# Mutations in a minibinder designed against 2-dehydro-3-deoxy-6-phosphogalactonate aldolase

The target was 2-dehydro-3-deoxy-6-phosphogalactonate aldolase from Eubacteriales.

Target sequence: MKSQIIKNIYDKKIVAIVRGLSKEEAVNTAKALAAGGINMIEVTFDQTSKDGYKDTLEAIKTISTMMNDEVYVGAGTVLTVEQVDMAYEVGAQYIITPSVDAEVIKHANELGMVTMPGALSPTEIEEAYKAGADFVKVFPCGNMGADYIKAVKAPLKHIPLLAVGGVNLENIESFIKAGVVGFGLGGNLVNQTYIKEGNYDEITKTAKEFVSAVKN

Starting binder sequence: SRRERNARRVERIREILEGAARHQMEKVEAGERAGEDPEVSRRKRREAEESARSFQETYERIKAKYAQ

Co-folded model of the target and the binder:
């Protein structure tokens, strides 16, 4: 199962970041993304939640149960082993973290989950990889630009990188040329305004545009 | 120890999931006190009760894995 998800990242390249949505909005967004050809969905934890992460956990459970033939669902903004355990139990197949925490990475690996910790500097990227990361997301990537990716890749060619943060249709090709293997896409793909208006057709349309842009 | 660490994880998970269930039911009760449409309130109550059962099941499965 883990190897299938790793292969899918190389094939499809895009992980959609679903942040700050109700369960119903997250499920409808997942359906719209799948209709547009994006089959990897990360549902983020809100660390300020007073609800025990209810919307995140229920969204992951519903997507993993009802859409298991269409999408791979993961948990994002994971900071603790407890969050790894809860995400795993409700059906998350991968975790994405904003930071490098070796205990979190190792625990998720022991559960057979794919791990994608966030890092910026060469030291952090190497530390994530040494802790067992399958990919390292470079975040915030758009602010740093594709030349930053080229510079970091030169001594670290063996570490597969995802570009996350500030990636859009205009700059995505530059990151591909710089050597990233995939992307985490947030608000430029998962548009909160369209979702709040119930305009999921625009989500599907945008998903098709990004899918077309990463095909070669 | 590993046993003590695991017990603390299980306890923290219990607190999180039970707190979520309680908070959700408090929202349902607040809507009822505020005079929300009774049909809407009954649906929300059923949803909250279903979520509470799901959280308890999740907690029990995690607890069982650590009991090995």
């Amino acid at each position: 199962m883990k190897s299938q998800i790793i292969k899918n990242i190389y094939d499809k390249k895009i992980v959609a970041i679903v942040r700050g949505l109700s369960k119903e909005e997250a499920v409808n967004t997942a359906k719209a993304l799948a209709a547009g050809g994006i089959n990897m969905i990360e549902v983020t934890f809100d660390q300020t939640s007073k609800d025990g992460y209810k919307d995140t956990l229920e969204a992951i459970k519903t997507i993993s149960t009802m859409m298991n033939d269409e999408v791979y669902v993961g948990a994002g903004t994971v900071l603790t082993v407890e969050q790894v355990d809860m995400a795993y139990e409700v059906g998350a197949q991968y975790i994405i973290t904003p930071s490098v925490d070796a205990e979190v990475i190792k625990h998720a690996n022991e559960l057979g989950m794919v791990t994608m910790p966030g890092a910026l500097s060469p030291t952090e990227i190497e530390e994530a990889y040494k802790a067992g990361a399958d990919f390292v997301k470079v975040f915030p990537c758009g602010n740093m630009g594709a030349d930053y990716i080229k510079a970091v890749k030169a001594p670290l060619k063996h570490i597969p990188l995802l570009a996350v943060g500030g990636v859009n249709l205009e700059n995505i090709e530059s990151f591909i040329k710089a050597g990233v293997v995939g992307f985490g896409l947030g608000g430029n793909l998962v548009n909160q305004t369209y979702i709040k208006e119930g305009n999921y057709d625009e989500i599907t349309k945008t998903a098709k545009e990004f899918v077309s842009a990463v095909k070669n | 120890s590993r046993r003590e660490r695991n017990a603390r994880r299980v306890e923290r998970i219990r607190e999180i999931l039970e707190g979520a269930a309680r908070h959700q039911m408090e929202k349902v009760e607040a809507g009822e006190r505020a005079g929300e449409d009774p049909e809407v309130s009954r649906r929300k109550r059923r949803e909250a009760e279903e979520s509470a059962r799901s959280f308890q099941e999740t907690y029990e499965r995690i607890k069982a894995k650590y009991a090995q």

All structures and binding effects described here were predicted by computation, and none was measured.

## Contacts with target Asp51, Asp85 and Lys61

Candidate 1 had leucine in place of Ala20, a residue of the binder's first helix that rested against target Asp51. The result was a large predicted loss, so the starting design remained the baseline, the design to be mutated and compared against. No reliable binding arrangement emerged, leaving it unclear why leucine failed to suit this version of the binder.

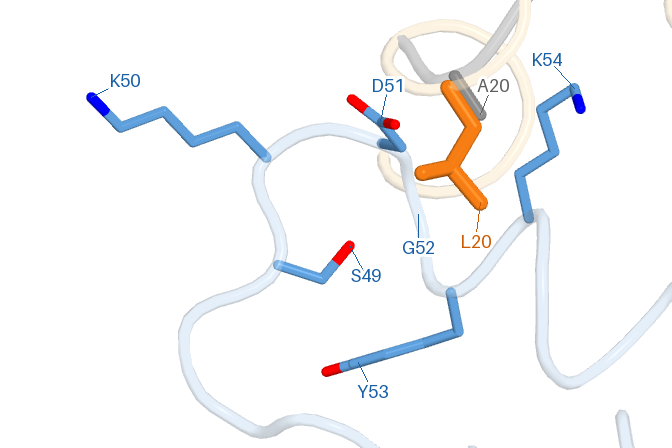
Leucine in place of Ala20, overlaid on the earlier pose near target Lys50, Asp51 and Tyr53, with the old side chain gray, the new one orange and target residues blue. The close-ups each come from a single predicted structure, whose polar contacts are dashed; some don't hold up in repeat predictions, and the text doesn't count them.

Candidate 2 carried histidine in place of Tyr66, which lay against target Asp85 and hydrogen-bonded to it from the second helix. Predicted affinity was far lower, and the binder could not be placed with confidence. Histidine can also donate a hydrogen bond, but it may have been too short to stand in for tyrosine.

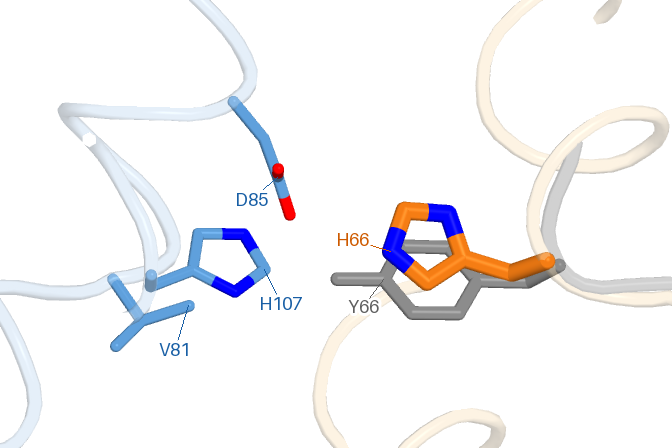
Histidine in place of Tyr66, overlaid on the earlier pose near target Val81, Asp85 and His107.

Candidate 3 introduced aspartate in place of Ser54, the second-helix partner in a hydrogen bond with target Lys61. This was predicted to be very harmful. Although the charges were complementary, the aspartate only grazed Lys61. A small, neutral hydroxyl probably fitted better than a carboxylate, which is costly to strip of water unless it pairs well.

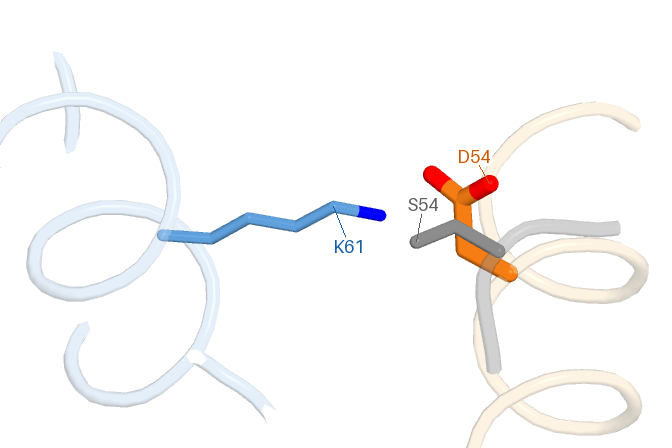
Aspartate in place of Ser54, with target Lys61.

## Both helices, around target Lys50, Glu58 and Glu89

Candidate 4 combined phenylalanine in place of His23, isoleucine in place of Thr58 and alanine in place of Lys65. His23, on the first helix, had only brushed target Lys50 and Asp51. On the second helix, Thr58 had leaned on target Glu89 and Lys65 had formed a salt bridge with it. The predicted effect was positive, and all three mutations entered the baseline.

Phe23 packed against Lys50 and Asp51, while Ile58 kept the Glu89 contact and also reached target Val90. Ala65 made no lasting contact, and binder Ala20 lost its packing against Asp51. Added nonpolar contact may have outweighed the missing salt bridge, but no single mutation could be credited.

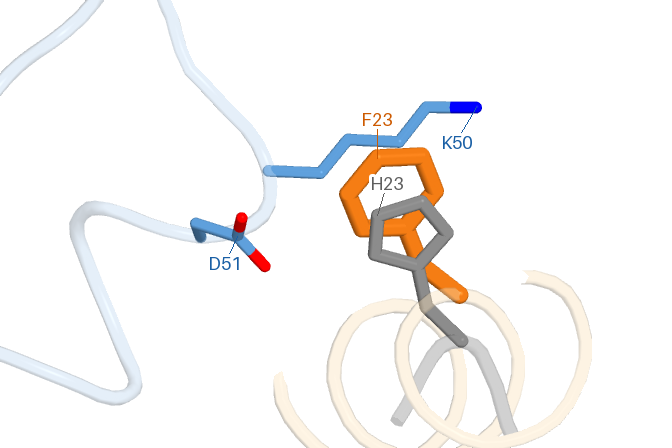
Phenylalanine in place of His23, with target Lys50 and Asp51.

Candidate 5 had glutamate in place of Gln24, isoleucine in place of Arg61 and arginine in place of Tyr66. In the baseline, Gln24 hydrogen-bonded to target Asp51 and touched target Lys54, Arg61 packed and formed a salt bridge with target Glu89, and Tyr66 held target Asp85. A large predicted loss followed, with no dependable model of the complex. Putting a negative charge beside Asp51, removing a positive one from Glu89 and giving up the tyrosine could each have contributed.

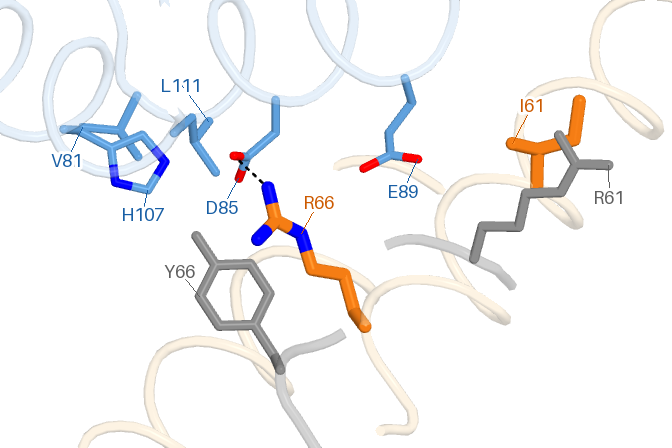
Isoleucine in place of Arg61 and arginine in place of Tyr66, near target Asp85, Glu89 and His107.

Candidate 6 altered the second helix with glutamine in place of Ser51, alanine in place of Arg61 and phenylalanine in place of Tyr66. Ser51 had hydrogen-bonded to target Glu58, and the other two had engaged target Glu89 and Asp85, respectively. The combination was predicted to be strongly harmful, and its position on the target was uncertain. Alanine could not form the salt bridge, phenylalanine lacked the hydroxyl, and glutamine may have been too long, though their effects could not be separated.

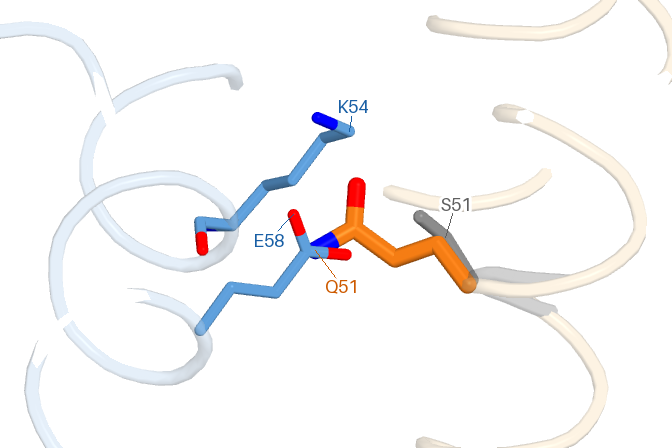
Glutamine in place of Ser51, overlaid on the earlier pose near target Lys54 and Glu58.

## Contacts with target Glu82, Lys61 and Lys54

Candidate 7 brought together isoleucine in place of Arg12, isoleucine in place of Phe23 and aspartate in place of Ser54. Arg12, on the first helix, had packed against target Glu82 and formed a salt bridge with it. Phe23 had covered target Lys50 and Asp51, and Ser54 had bonded to target Lys61. Predicted affinity fell sharply, and no trustworthy pose was found. The aspartate had already been damaging alone in the starting design, so the result said little about either isoleucine.

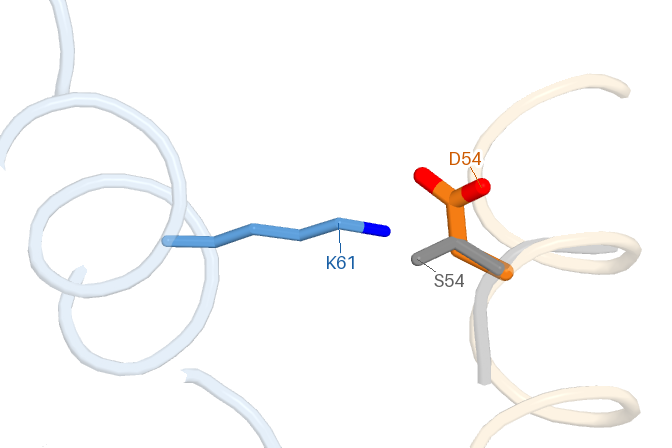
Aspartate in place of Ser54, overlaid on the earlier pose near target Lys61.

Candidate 8 had only glutamine in place of Arg12, the binder's salt-bridge partner for target Glu82. The predicted effect was strongly negative, and the model did not settle on a binding mode. Glutamine is polar but shorter and uncharged, which suggested that arginine's charge, reach or both mattered at this acidic site.

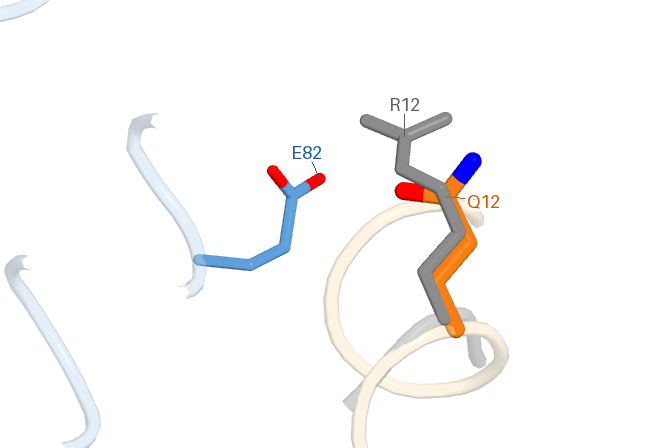
Glutamine in place of Arg12, with target Glu82.

Candidate 9 carried alanine in place of Phe55, whose ring extended from the second helix to lie against target Lys54. Predicted affinity was much lower. Ala55 made no stable contact with the target. Binder Ala20 regained its packing against target Asp51, but binder Ile13 and Ile16 both lost target Met86, and binder Lys27 lost its salt bridge to Asp51. These changes on the other helix suggested that the ring helped to seat the whole binder.

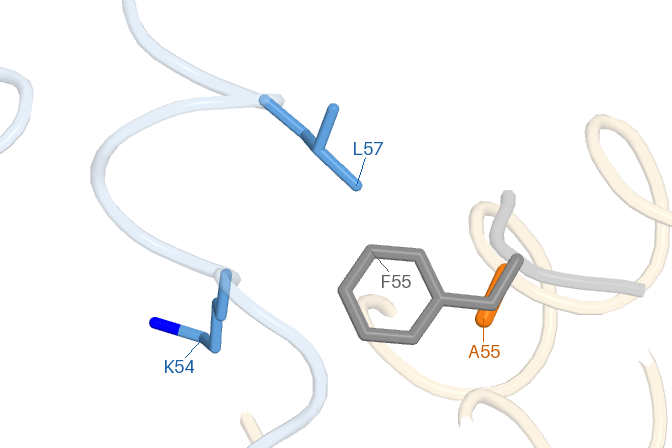
Alanine in place of Phe55, with target Lys54 and Leu57.

## The first helix beside target Lys50, Asp51 and Tyr53

Candidate 10 put leucine in place of Ala20, which in the current baseline made only marginal contact with target Lys50. This gave a predicted gain, and the leucine was carried forward. Leu20 packed against target Lys50 and Tyr53, and binder Phe55 picked up target Glu58, while binder Phe23 lost its packing against target Asp51.

Leucine probably filled space beside the aromatic ring and the lysine's hydrocarbon stem. The same mutation had caused a large predicted loss in candidate 1, so its value appeared to depend on the intervening changes at binder positions 23, 58 and 65. The contacts did not reveal which of them mattered.

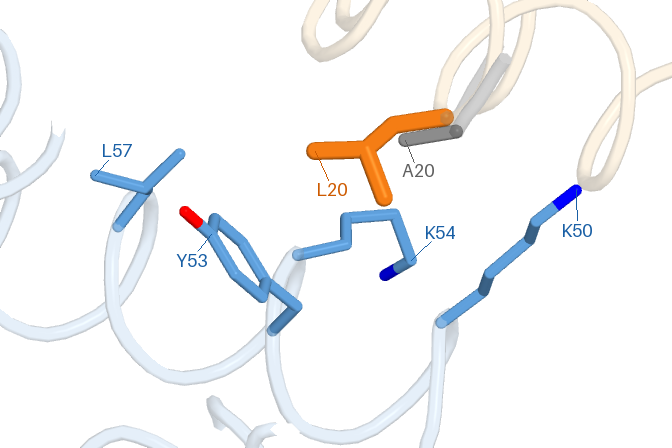
Leucine in place of Ala20, with target Lys50, Tyr53, Lys54 and Leu57.

Candidate 11 restored histidine in place of Phe23, which by then packed only against target Lys50. The reversion was predicted to be helpful and became part of the baseline. His23 preserved the Lys50 contact and added a hydrogen bond to target Asp51, while binder Phe55 lost its contact with target Glu58. With Leu20 present, a ring able both to pack and to donate a hydrogen bond seemed to suit this charged patch better than a nonpolar one.

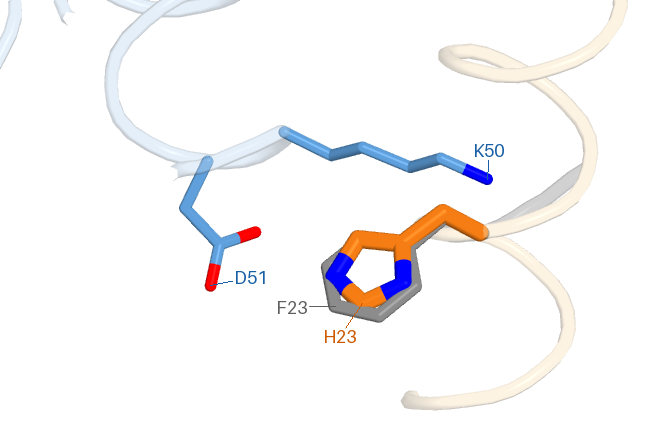
Histidine in place of Phe23, with target Lys50 and Asp51.

## Contacts with target Glu58, Tyr53 and Met86

Candidate 12 had lysine in place of Ser51, the binder residue hydrogen-bonded to target Glu58. The predicted loss was large, and no convincing complex was obtained. Lysine might have paired with the glutamate, but it was much longer than serine and brought a positive charge near target Lys54. A preference for a short side chain would also fit candidate 6, although the glutamine there was not tested alone.

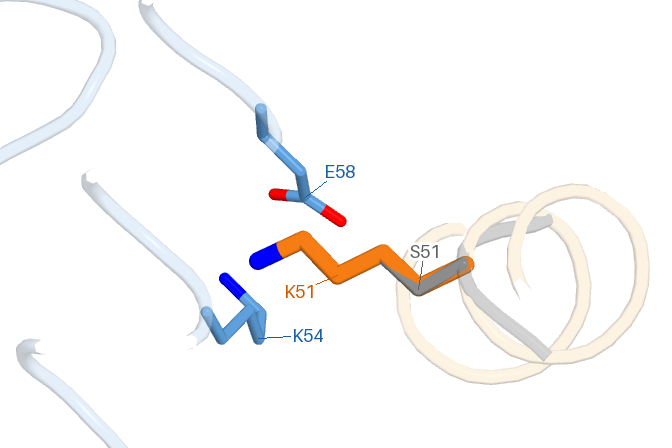
Lysine in place of Ser51, overlaid on the earlier pose near target Lys54 and Glu58.

Candidate 13 introduced glutamine in place of Ile16, which packed from the first helix against target Tyr53 and Met86. The predicted effect was severely negative, with the binder's placement unresolved. A polar amide was probably a poor substitute for a branched hydrocarbon against these largely nonpolar side chains.

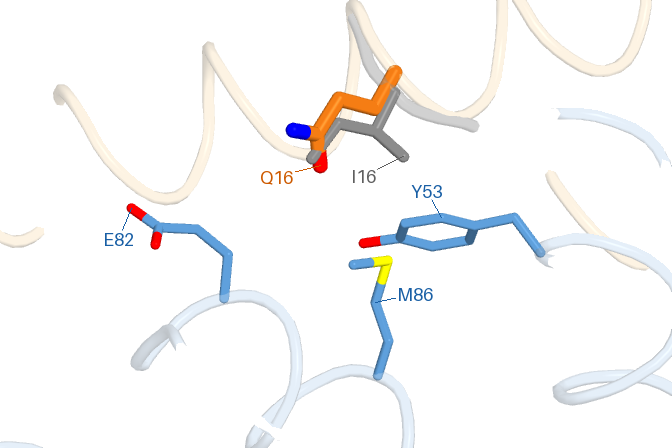
Glutamine in place of Ile16, overlaid on the earlier pose near target Tyr53, Glu82 and Met86.

## The first helix at target Lys50, Asp51 and Glu103

Candidate 14 returned to alanine in place of Leu20, which had been in contact with target Lys50 and Tyr53. Predicted affinity was lower, so leucine stayed. Ala20 touched target Asp51 instead, and binder Phe55 lost the contact it had made with target Leu57. This supported a packing role for leucine even with His23 restored, and pointed to Ile58, Ala65 or both as the context it needed.

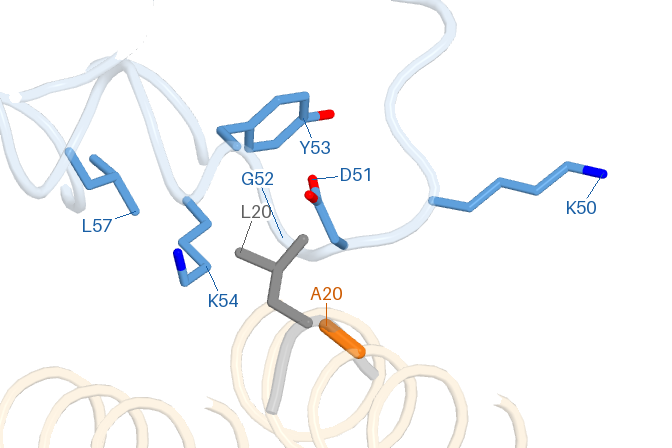
Alanine in place of Leu20, with target Lys50, Asp51, Tyr53 and Leu57.

Candidate 15 had glutamate in place of Arg9, a first-helix residue that lay against target Val81 and formed a salt bridge with target Glu103. The charge reversal was predicted to be highly harmful and yielded no credible pose. It probably exchanged attraction for repulsion in a region that also held target Glu82 and Asp85.

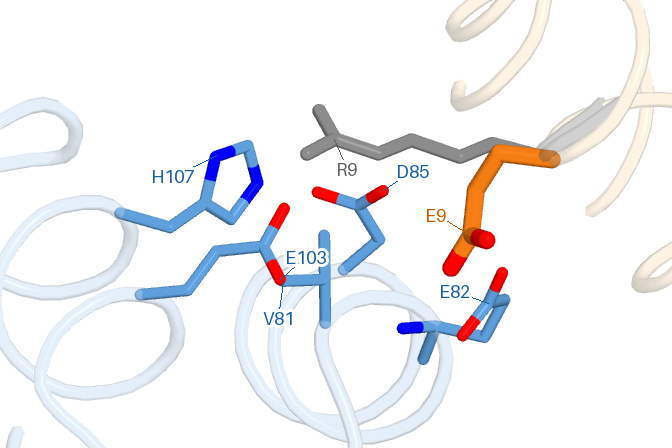
Glutamate in place of Arg9, overlaid on the earlier pose near target Val81, Glu82, Asp85 and Glu103.

Candidate 16 carried threonine in place of His23, which packed against target Lys50 and hydrogen-bonded to target Asp51. It produced a large predicted loss. Thr23 scarcely reached either residue, and binder Gln24 also lost its hydrogen bond to Asp51. Binder Phe55 exchanged its contact with target Leu57 for one with target Glu58. Polarity alone was apparently insufficient without the reach of a ring.

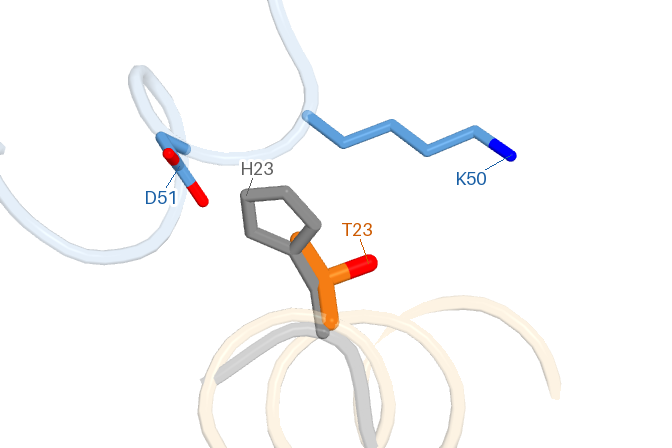
Threonine in place of His23, with target Lys50 and Asp51.

## The interface as a whole

The best design was candidate 11, with a confidently modelled interface and a large predicted gain over the start. It retained leucine in place of Ala20, isoleucine in place of Thr58 and alanine in place of Lys65.

Final binder sequence: SRRERNARRVERIREILEGLARHQMEKVEAGERAGEDPEVSRRKRREAEESARSFQEIYERIKAAYAQ

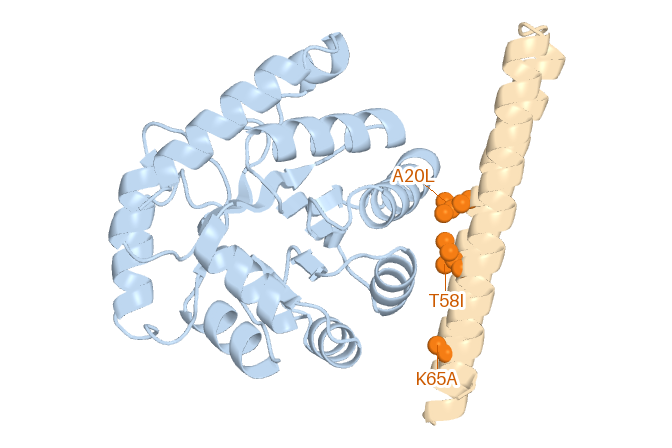
The final complex, with the target pale blue, the binder pale orange and side chains that differ from the start as orange spheres.

The predictions favored nonpolar packing combined with closely matched polar contacts. Binder Ile16 against target Tyr53 and Met86, and binder Phe55 against target Lys54 and Leu57, appeared central, with binder Ile13, Leu17 and Ile62 also meeting Met86. Binder Leu20 was favored beside target Lys50 and Tyr53, but only in designs containing Ile58 and Ala65, whose separate contributions remained unknown.

On the polar side, the predictions favored binder Arg9 and Arg12 opposite target Glu103 and Glu82, and binder Tyr66 at target Asp85. Binder Arg61 paired with target Glu89 but was never mutated alone. Target Asp51 was best served by a hydrogen-bonding ring at binder position 23, alongside binder Gln24 and Lys27, while small serines at binder positions 51 and 54 suited target Glu58 and Lys61.

The predictions argued against removing the positive charge at binder position 9 or 12, making position 16 polar, shrinking the side chain at 23, 55 or 66, and replacing either serine with a charged residue merely because its target partner bore the opposite charge.